# A minibinder against a Sutterellaceae acyl-CoA thioesterase

The covered surface of this acyl-CoA thioesterase from Sutterellaceae comprised a β-strand and its neighbouring helices and loops, where nonpolar side chains lay among charged ones. A 71-residue minibinder met it with an N-terminal loop and its second helix.

Target sequence: MFDGITKFEVQVKPEDLDELNHVNNVVYMRWLEMAAREGSADAGWPTERYFREGLGAWVVRKHWIEYLRDCKLGDIIEVYTWVQEFSVSTSLRRYAMKVNGKLCCVAATEWVYIDLKTRRASELPEQVESCFRIVPADDPRLKELGIARPVRYLPTAMRTTHGA

Starting binder: NYYEEPEFELHLHFPDPDFNKKLEEPQREYLEKIEKLKEKGDISEEEAEKLFDDYFDKAIKLVEEYLKKNQ

A model of the two together, with the target as the first chain:
């Protein structure tokens, strides 16, 4: 049974580096996207299932990312992701990345669920929401894995909706 | 460090790497058009929504075609 925390690995390749031999920020964003895909798939909701069932799609509203340590060519990055909370039409997804047992990146994404027909935010279907295991910020597994470090972000209750 | 992505970026990531690359084209077109609007000054909400709707339609059409082939 899926316990709410997804883990996979990526390796830093030459094409991931900028001219200063740092991992390019766009690569970190790609890794967040991969993590969200894998996390939803582990919950039983890969992208293709949403479409086959005629439901919705997730749209990034905002990312928050903190770069803690450099990653080097050839490093194996352990990528962790989990959903910290749902609100009516939104999901707050968390991420942590480790290299050599130490945190190198922490991140959060606010996702908005969009109805495929209306192209507007909608409530999460019960059949989707019920499959995700919420991992709150104080879940002891986060500390045990060394991934509990918070990310600075605006609380969902304080955000202002744009295109409304 | 704090980084803000475009507000309406679709999350369409599939296990097929060639298809994921194909999905990048409508996103790239969208981002280019938004960039051009920023260069001209203010982006109206109506103009931004129109560009997103066009991007959304193209991306969804590609996904629907892909899923038909893989059913």
């Amino acid at each position: 049974m899926f316990d709410g925390i997804t883990k996979f690995e990526v390796q830093v390749k030459p094409e991931d580096l900028d001219e200063l031999n740092h991992v390019n920020n766009v690569v970190y964003m790609r890794w967040l996207e991969m993590a969200a895909r894998e996390g939803s798939a582990d919950a039983g909701w890969p992208t293709e299932r949403y479409f086959r069932e005629g439901l919705g799609a997730w749209v990034v509203r905002k990312h928050w990312i903190e770069y803690l340590r450099d990653c080097k060519l050839g490093d194996i990055i352990e990528v962790y992701t989990w959903v910290q909370e749902f609100s009516v039409s939104t999901s707050l997804r968390r991420y942590a990345m480790k290299v050599n047992g130490k945190l190198c990146c922490v991140a959060a994404t606010e996702w908005v669920y969009i109805d495929l027909k209306t192209r507007r935010a909608s409530e999460l279907p019960e059949q989707v929401e019920s499959c995700f295991r919420i991992v709150p910020a104080d879940d002891p597994r986060l500390k045990e894995l060394g991934i509990a470090r918070p990310v600075r972000y605006l609380p969902t209750a304080m955000r202002t909706t744009h295109g409304a | 460090n704090y980084y803000e992505e475009p507000e309406f970026e679709l999350h369409l990531h599939f296990p097929d790497p060639d298809f994921n690359k194909k999905l990048e084209e409508p996103q790239r077109e969208y981002l280019e058009k938004i960039e051009k609007l920023k260069e001209k000054g203010d982006i109206s909400e109506e103009e931004a929504e129109k560009l997103f709707d066009d991007y959304f339609d193209k991306a969804i059409k590609l996904v629907e075609e892909y899923l038909k082939k893989n059913q």

Each variant made one replacement in the working design, the best binder so far. All structures and binding effects came from computation, not experiment.

## 1. L10K

In this model, L10K appeared to leave the binder worse at binding the target. The binder's loop residue L10 had rested against V59 of the target strand, and with lysine no reliable placement emerged. A charge probably suited this nonpolar spot poorly, and leucine stayed.

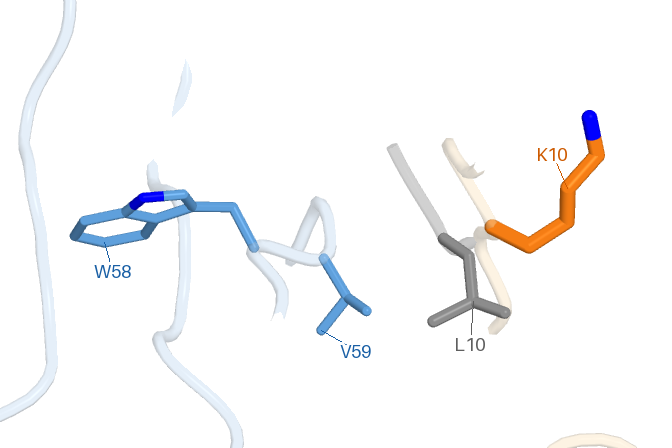
L10K beside target W58 and V59, with the old side chain gray, the new one orange and target residues blue. These views use one predicted model apiece and draw its polar contacts as dashes; the discussion ignores those that don't recur across predictions.

## 2. Y2V

Under Y2V, the predicted affinity hardly moved. The binder's Y2, near the N-terminus, had touched target K62 and W64 and hydrogen-bonded to K62. Valine instead formed a backbone hydrogen bond with target I65, while binder H13 lost touch with target M34. The exchange was not adopted.

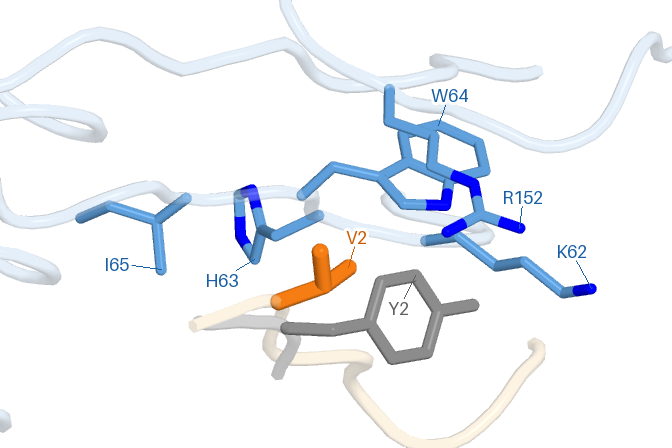
Y2V with target K62, H63, W64, I65 and R152.

## 3. Y2D

Y2D made computed binding essentially no different. Aspartate only grazed target K62, and binder H13 again left target M34. The tyrosine's contacts thus seemed dispensable, although the working design was left unchanged.

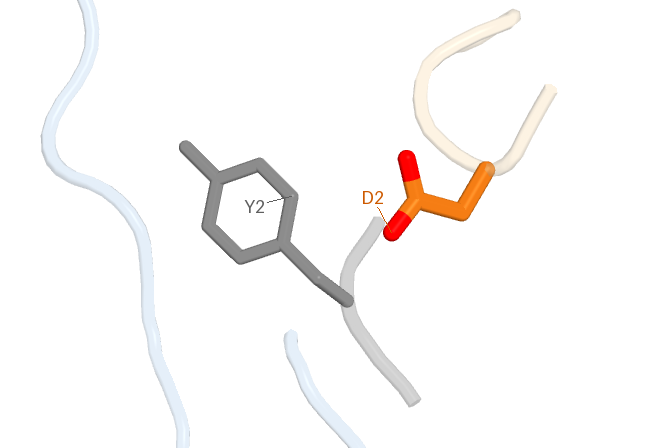
Y2D, with the old binder overlaid on the new pose and no target residue near enough to draw.

## 4. F56D

The F56D variant, set against the working design, was predicted to be a much weaker binder. F56, in the binder's second helix, had lain against target I114, L116 and R119; with aspartate, the model could not place the binder with confidence. A possible charge pairing with R119 apparently could not substitute for a broad nonpolar ring, so phenylalanine remained.

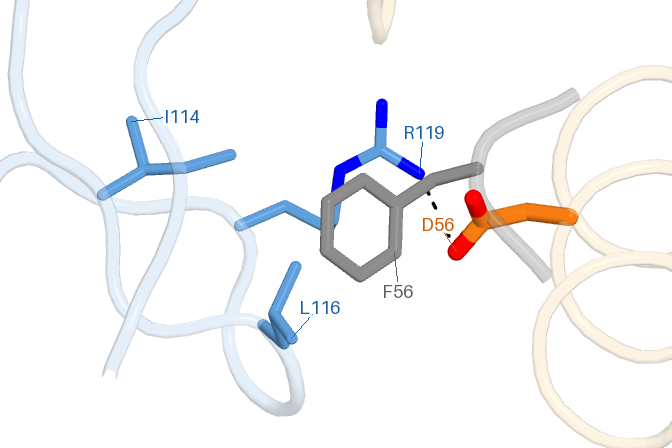
F56D with target I114, L116 and R119.

## 5. E45L

Against the target, the E45L form was modelled to perform on a par with the working design. Neither side chain at this second-helix position made lasting contact with the target, so the added hydrophobicity presumably had nothing to engage. It was not kept.

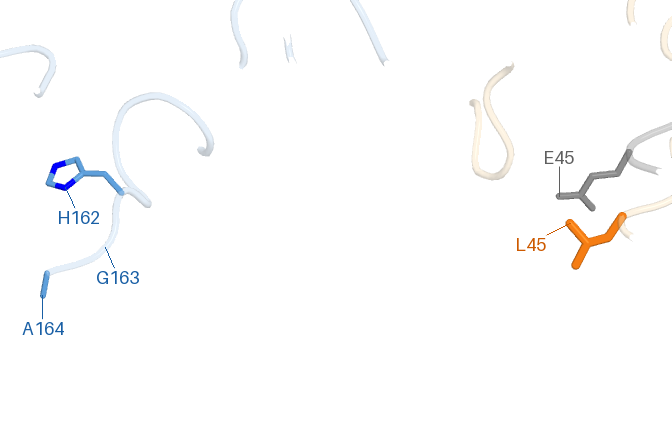
E45L with target H162, G163 and A164.

## 6. Y2F

Y2F likely made the binder tighter, by prediction, and entered the working design. Removing the hydroxyl ended the hydrogen bond to target K62, and phenylalanine held no persistent target contact. The contacts did not explain the gain.

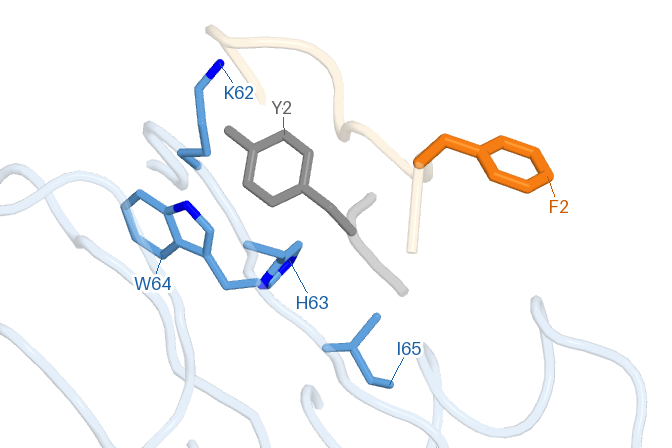
Y2F with target K62, H63, W64 and I65.

## 7. V63M

In this model, V63M appeared to leave the binder far worse at binding. V63, in the binder's second helix, had met F51 on a target helix, whereas the methionine variant had no dependable bound arrangement. The longer side chain may not have fitted there, and valine was retained.

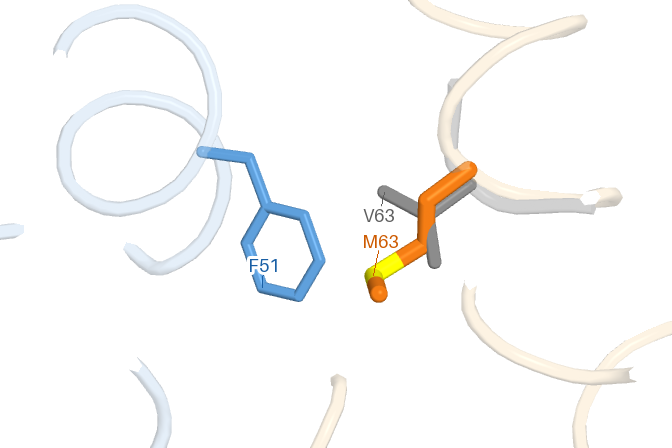
V63M with target F51.

## 8. F52I

Under F52I, the computed affinity stayed about level, and the replacement was passed over. The binder's helical F52 had only brushed target V59 and R119, and isoleucine made no regular contact. Binder D53 moved its salt bridge from target R120 to R119, and binder L10 left target V59. Another nonpolar residue seemed acceptable at this stage.

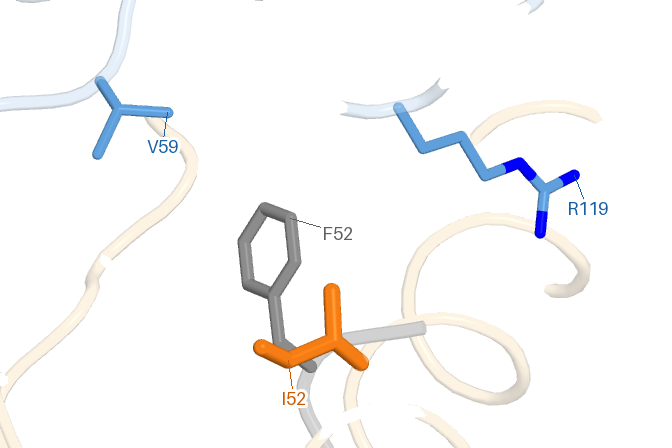
F52I with target V59 and R119.

## 9. D57T

D57T made predicted binding no different overall. The salt bridge from the binder's helical D57 to target R119 became a hydrogen bond from threonine, and binder E49 and D53 lost their salt bridges to target R120. These ion pairs appeared to contribute little, perhaps because water competes for exposed charges. Aspartate stayed.

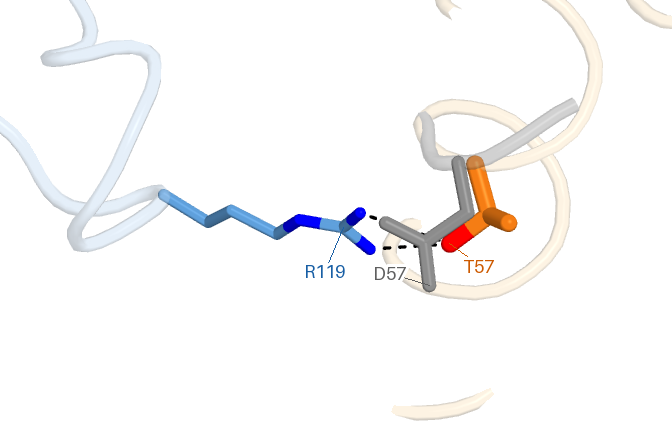
D57T with target R119.

## 10. E7H

The E7H variant was computed to be roughly equivalent to the working design and was not taken forward. Both side chains at this loop position merely skimmed target V60 and R61. Binder L12 gained contact with target T47, and binder H13 rearranged its hydrogen bonding to target R37, with no evident net benefit.

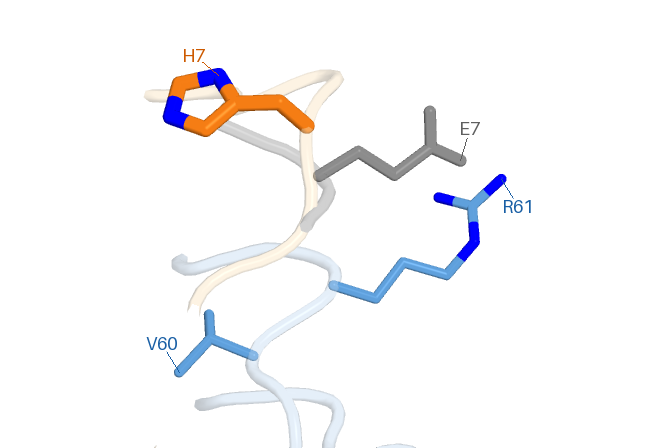
E7H with target V60 and R61.

## 11. H11P

Against the target, the H11P form was predicted to outperform the working design, which it replaced. The binder's loop residue H11 had touched target E33, A36, R37, W58 and W111, with a backbone hydrogen bond to W58. Proline, which has no amide hydrogen, lost that bond and settled against target E33, V60 and W111.

The pose shifted: binder F52 and F56 gained contact with target V59, and F56 also with A57. Binder L10 left V59, and binder H13 lost its backbone bonds to target R37 and T47. A stiffer loop and closer nonpolar packing may have outweighed those losses.

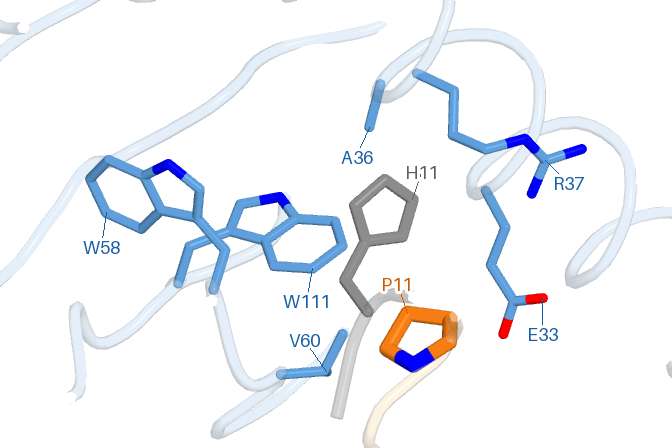
H11P with target E33, A36, R37, W58, V60 and W111.

## 12. F8L

F8L likely gave a tighter binder in the model and was carried forward. Leucine at this loop position lay against target V59 and R61, just as phenylalanine had, though the pose shifted. The smaller side chain may have seated better on the strand, but the unchanged partners left the cause uncertain.

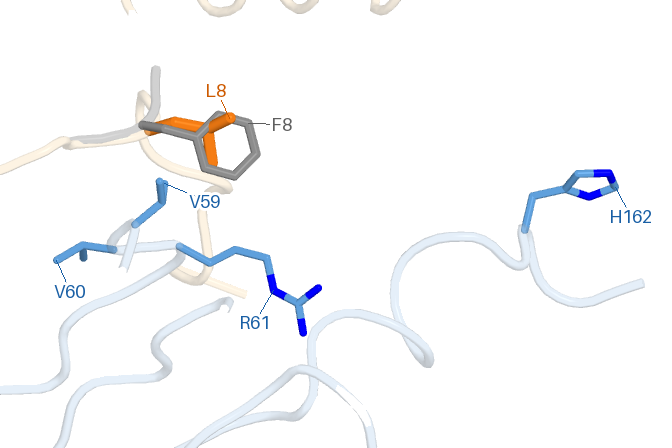
F8L with target V59, V60, R61 and H162.

## 13. Y55Q

In this model, Y55Q appeared to leave the binder worse at binding, and it was dropped. Neither residue at this second-helix position consistently touched the target. Yet binder E9 lost packing with target V60, binder F56 with target A57, and binder N70 its backbone bond to target R52, while binder D53 gained a salt bridge to target R120. The tyrosine may have supported the interface from within the binder.

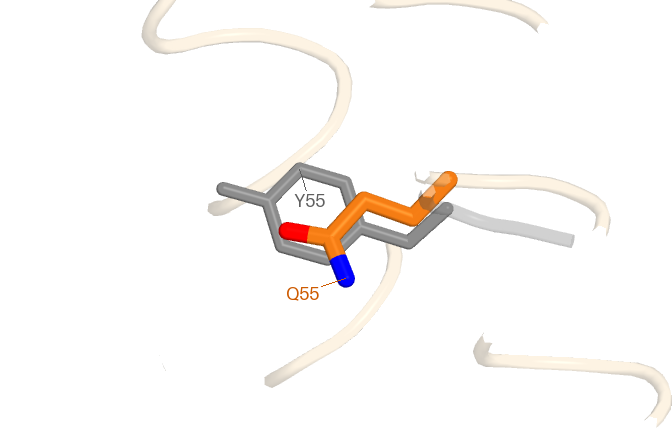
Y55Q, with no target residue near enough to draw.

## 14. L12P

Under L12P, the predicted affinity fell sharply. The binder's loop residue L12 had pressed against target F51; proline only grazed target E33. In the shifted pose, binder L67 and N70 lost their contacts with target R52, and binder E9 its packing with target V60. New polar bonds to target R37 and R120 did not compensate. Proline probably removed useful packing and bent the loop unfavorably, so leucine stayed.

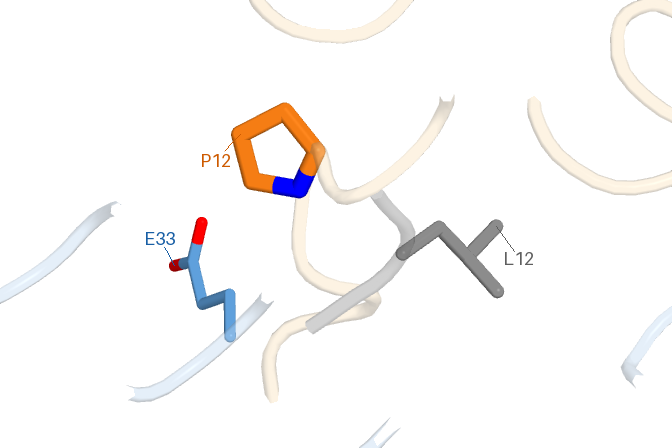
L12P near target E33, with the old binder overlaid on the new pose.

## 15. F14T

F14T made computed binding much weaker and was discarded. The binder's loop residue F14 had covered T47 and E48 on a target helix. With threonine the binder took a different pose, in which this residue only brushed target E33, W58 and W111. The large ring had probably anchored the loop.

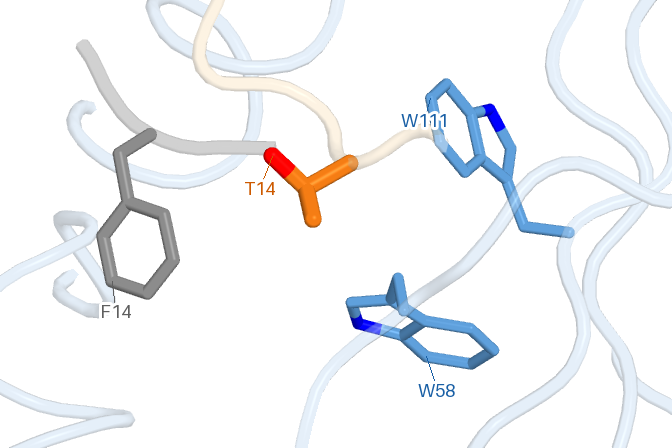
F14T near target W58 and W111, with the old binder overlaid on the new pose.

## 16. F52Q

The F52Q variant, set against the working design, was a far weaker binder by prediction and was set aside. Binder F52 by now rested on target V59, a contact glutamine did not maintain. The pose shifted, returning binder L10 to V59 but costing packing with target A57 and V60. The earlier tolerance of isoleucine suggested a need for nonpolar character, although that comparison involved a different working design.

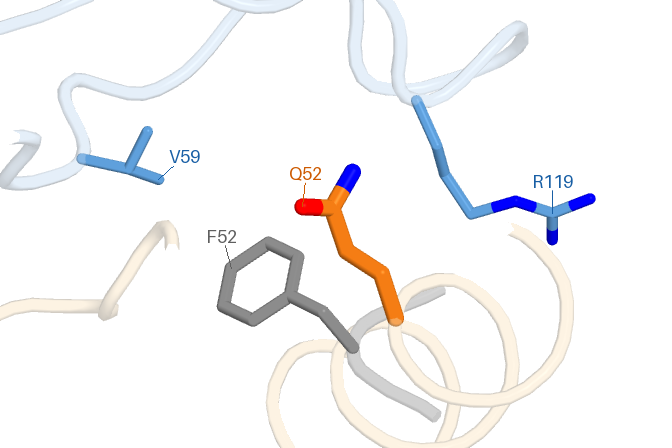
F52Q with target V59 and R119.

## 17. V63I

Against the target, the V63I form was modelled to perform far worse than the working design and was not adopted. Isoleucine touched target F51 as valine had, so the contacts alone gave no explanation. Together with the methionine variant, the result suggested little room for anything larger than valine.

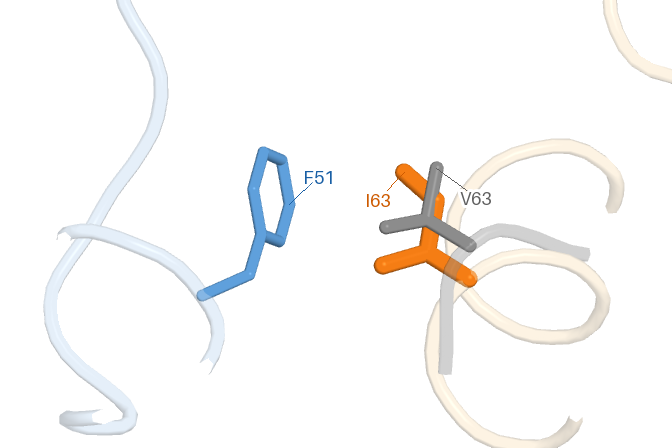
V63I with target F51.

## 18. P11D

P11D likely made the binder looser in the model, and proline was kept. Aspartate restored the backbone hydrogen bond to target W58 and touched W58 and W111, but gave up proline's contacts with target E33 and V60. Binder H13 regained its backbone bond to target T47, while binder E9 and F56 lost packing with target V60 and A57. As with histidine, these hydrogen bonds seemed worth less than the fit proline allowed; a negative charge near E33 may also have hurt.

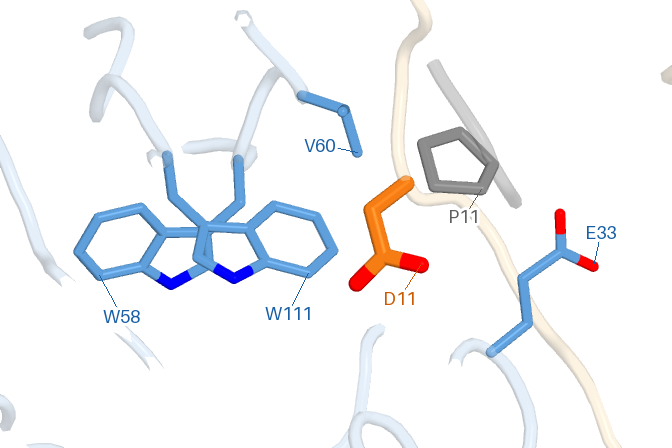
P11D with target E33, W58, V60 and W111.

## What the target wanted from a binder

The best design combined Y2F, F8L and H11P. It was predicted to bind far better than the starting binder, with a confidently modelled interface.

Final binder: NFYEEPELELPLHFPDPDFNKKLEEPQREYLEKIEKLKEKGDISEEEAEKLFDDYFDKAIKLVEEYLKKNQ

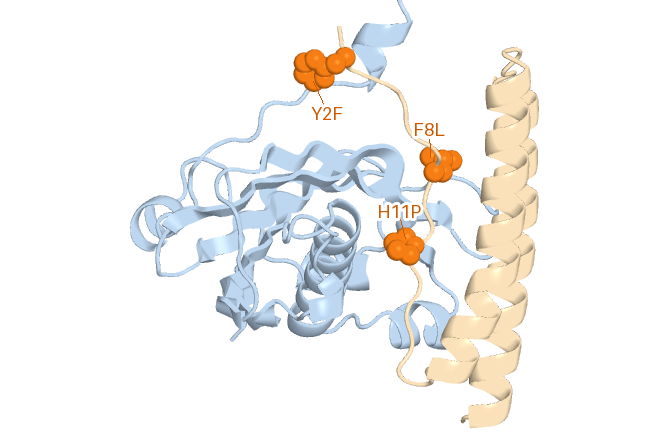
The final complex, with the target pale blue, the binder pale orange and side chains that differ from the start as orange spheres.

The predictions favored nonpolar side chains of well-matched size. In the binder's loop, these were L8 against target V59 and R61, P11 against target V60 and W111, L12 against target F51, and F14 over target T47 and E48. In its helix, they were a nonpolar residue at position 52 for target V59, the F56 ring for target I114 and L116, and a compact V63 for target F51. Binder I60 and L67 also met F51 but were never varied. Binder F2 and Y55 were preferred despite lacking direct contacts.

The predictions disfavored charge at binder positions 10, 11 and 56, polar replacements at 14, 52 and 55, proline at 12, and extra bulk at 63. Binder positions 7, 45 and 57 tolerated the replacements tried, and salt bridges to target R119 and R120 appeared to matter less than nonpolar fit.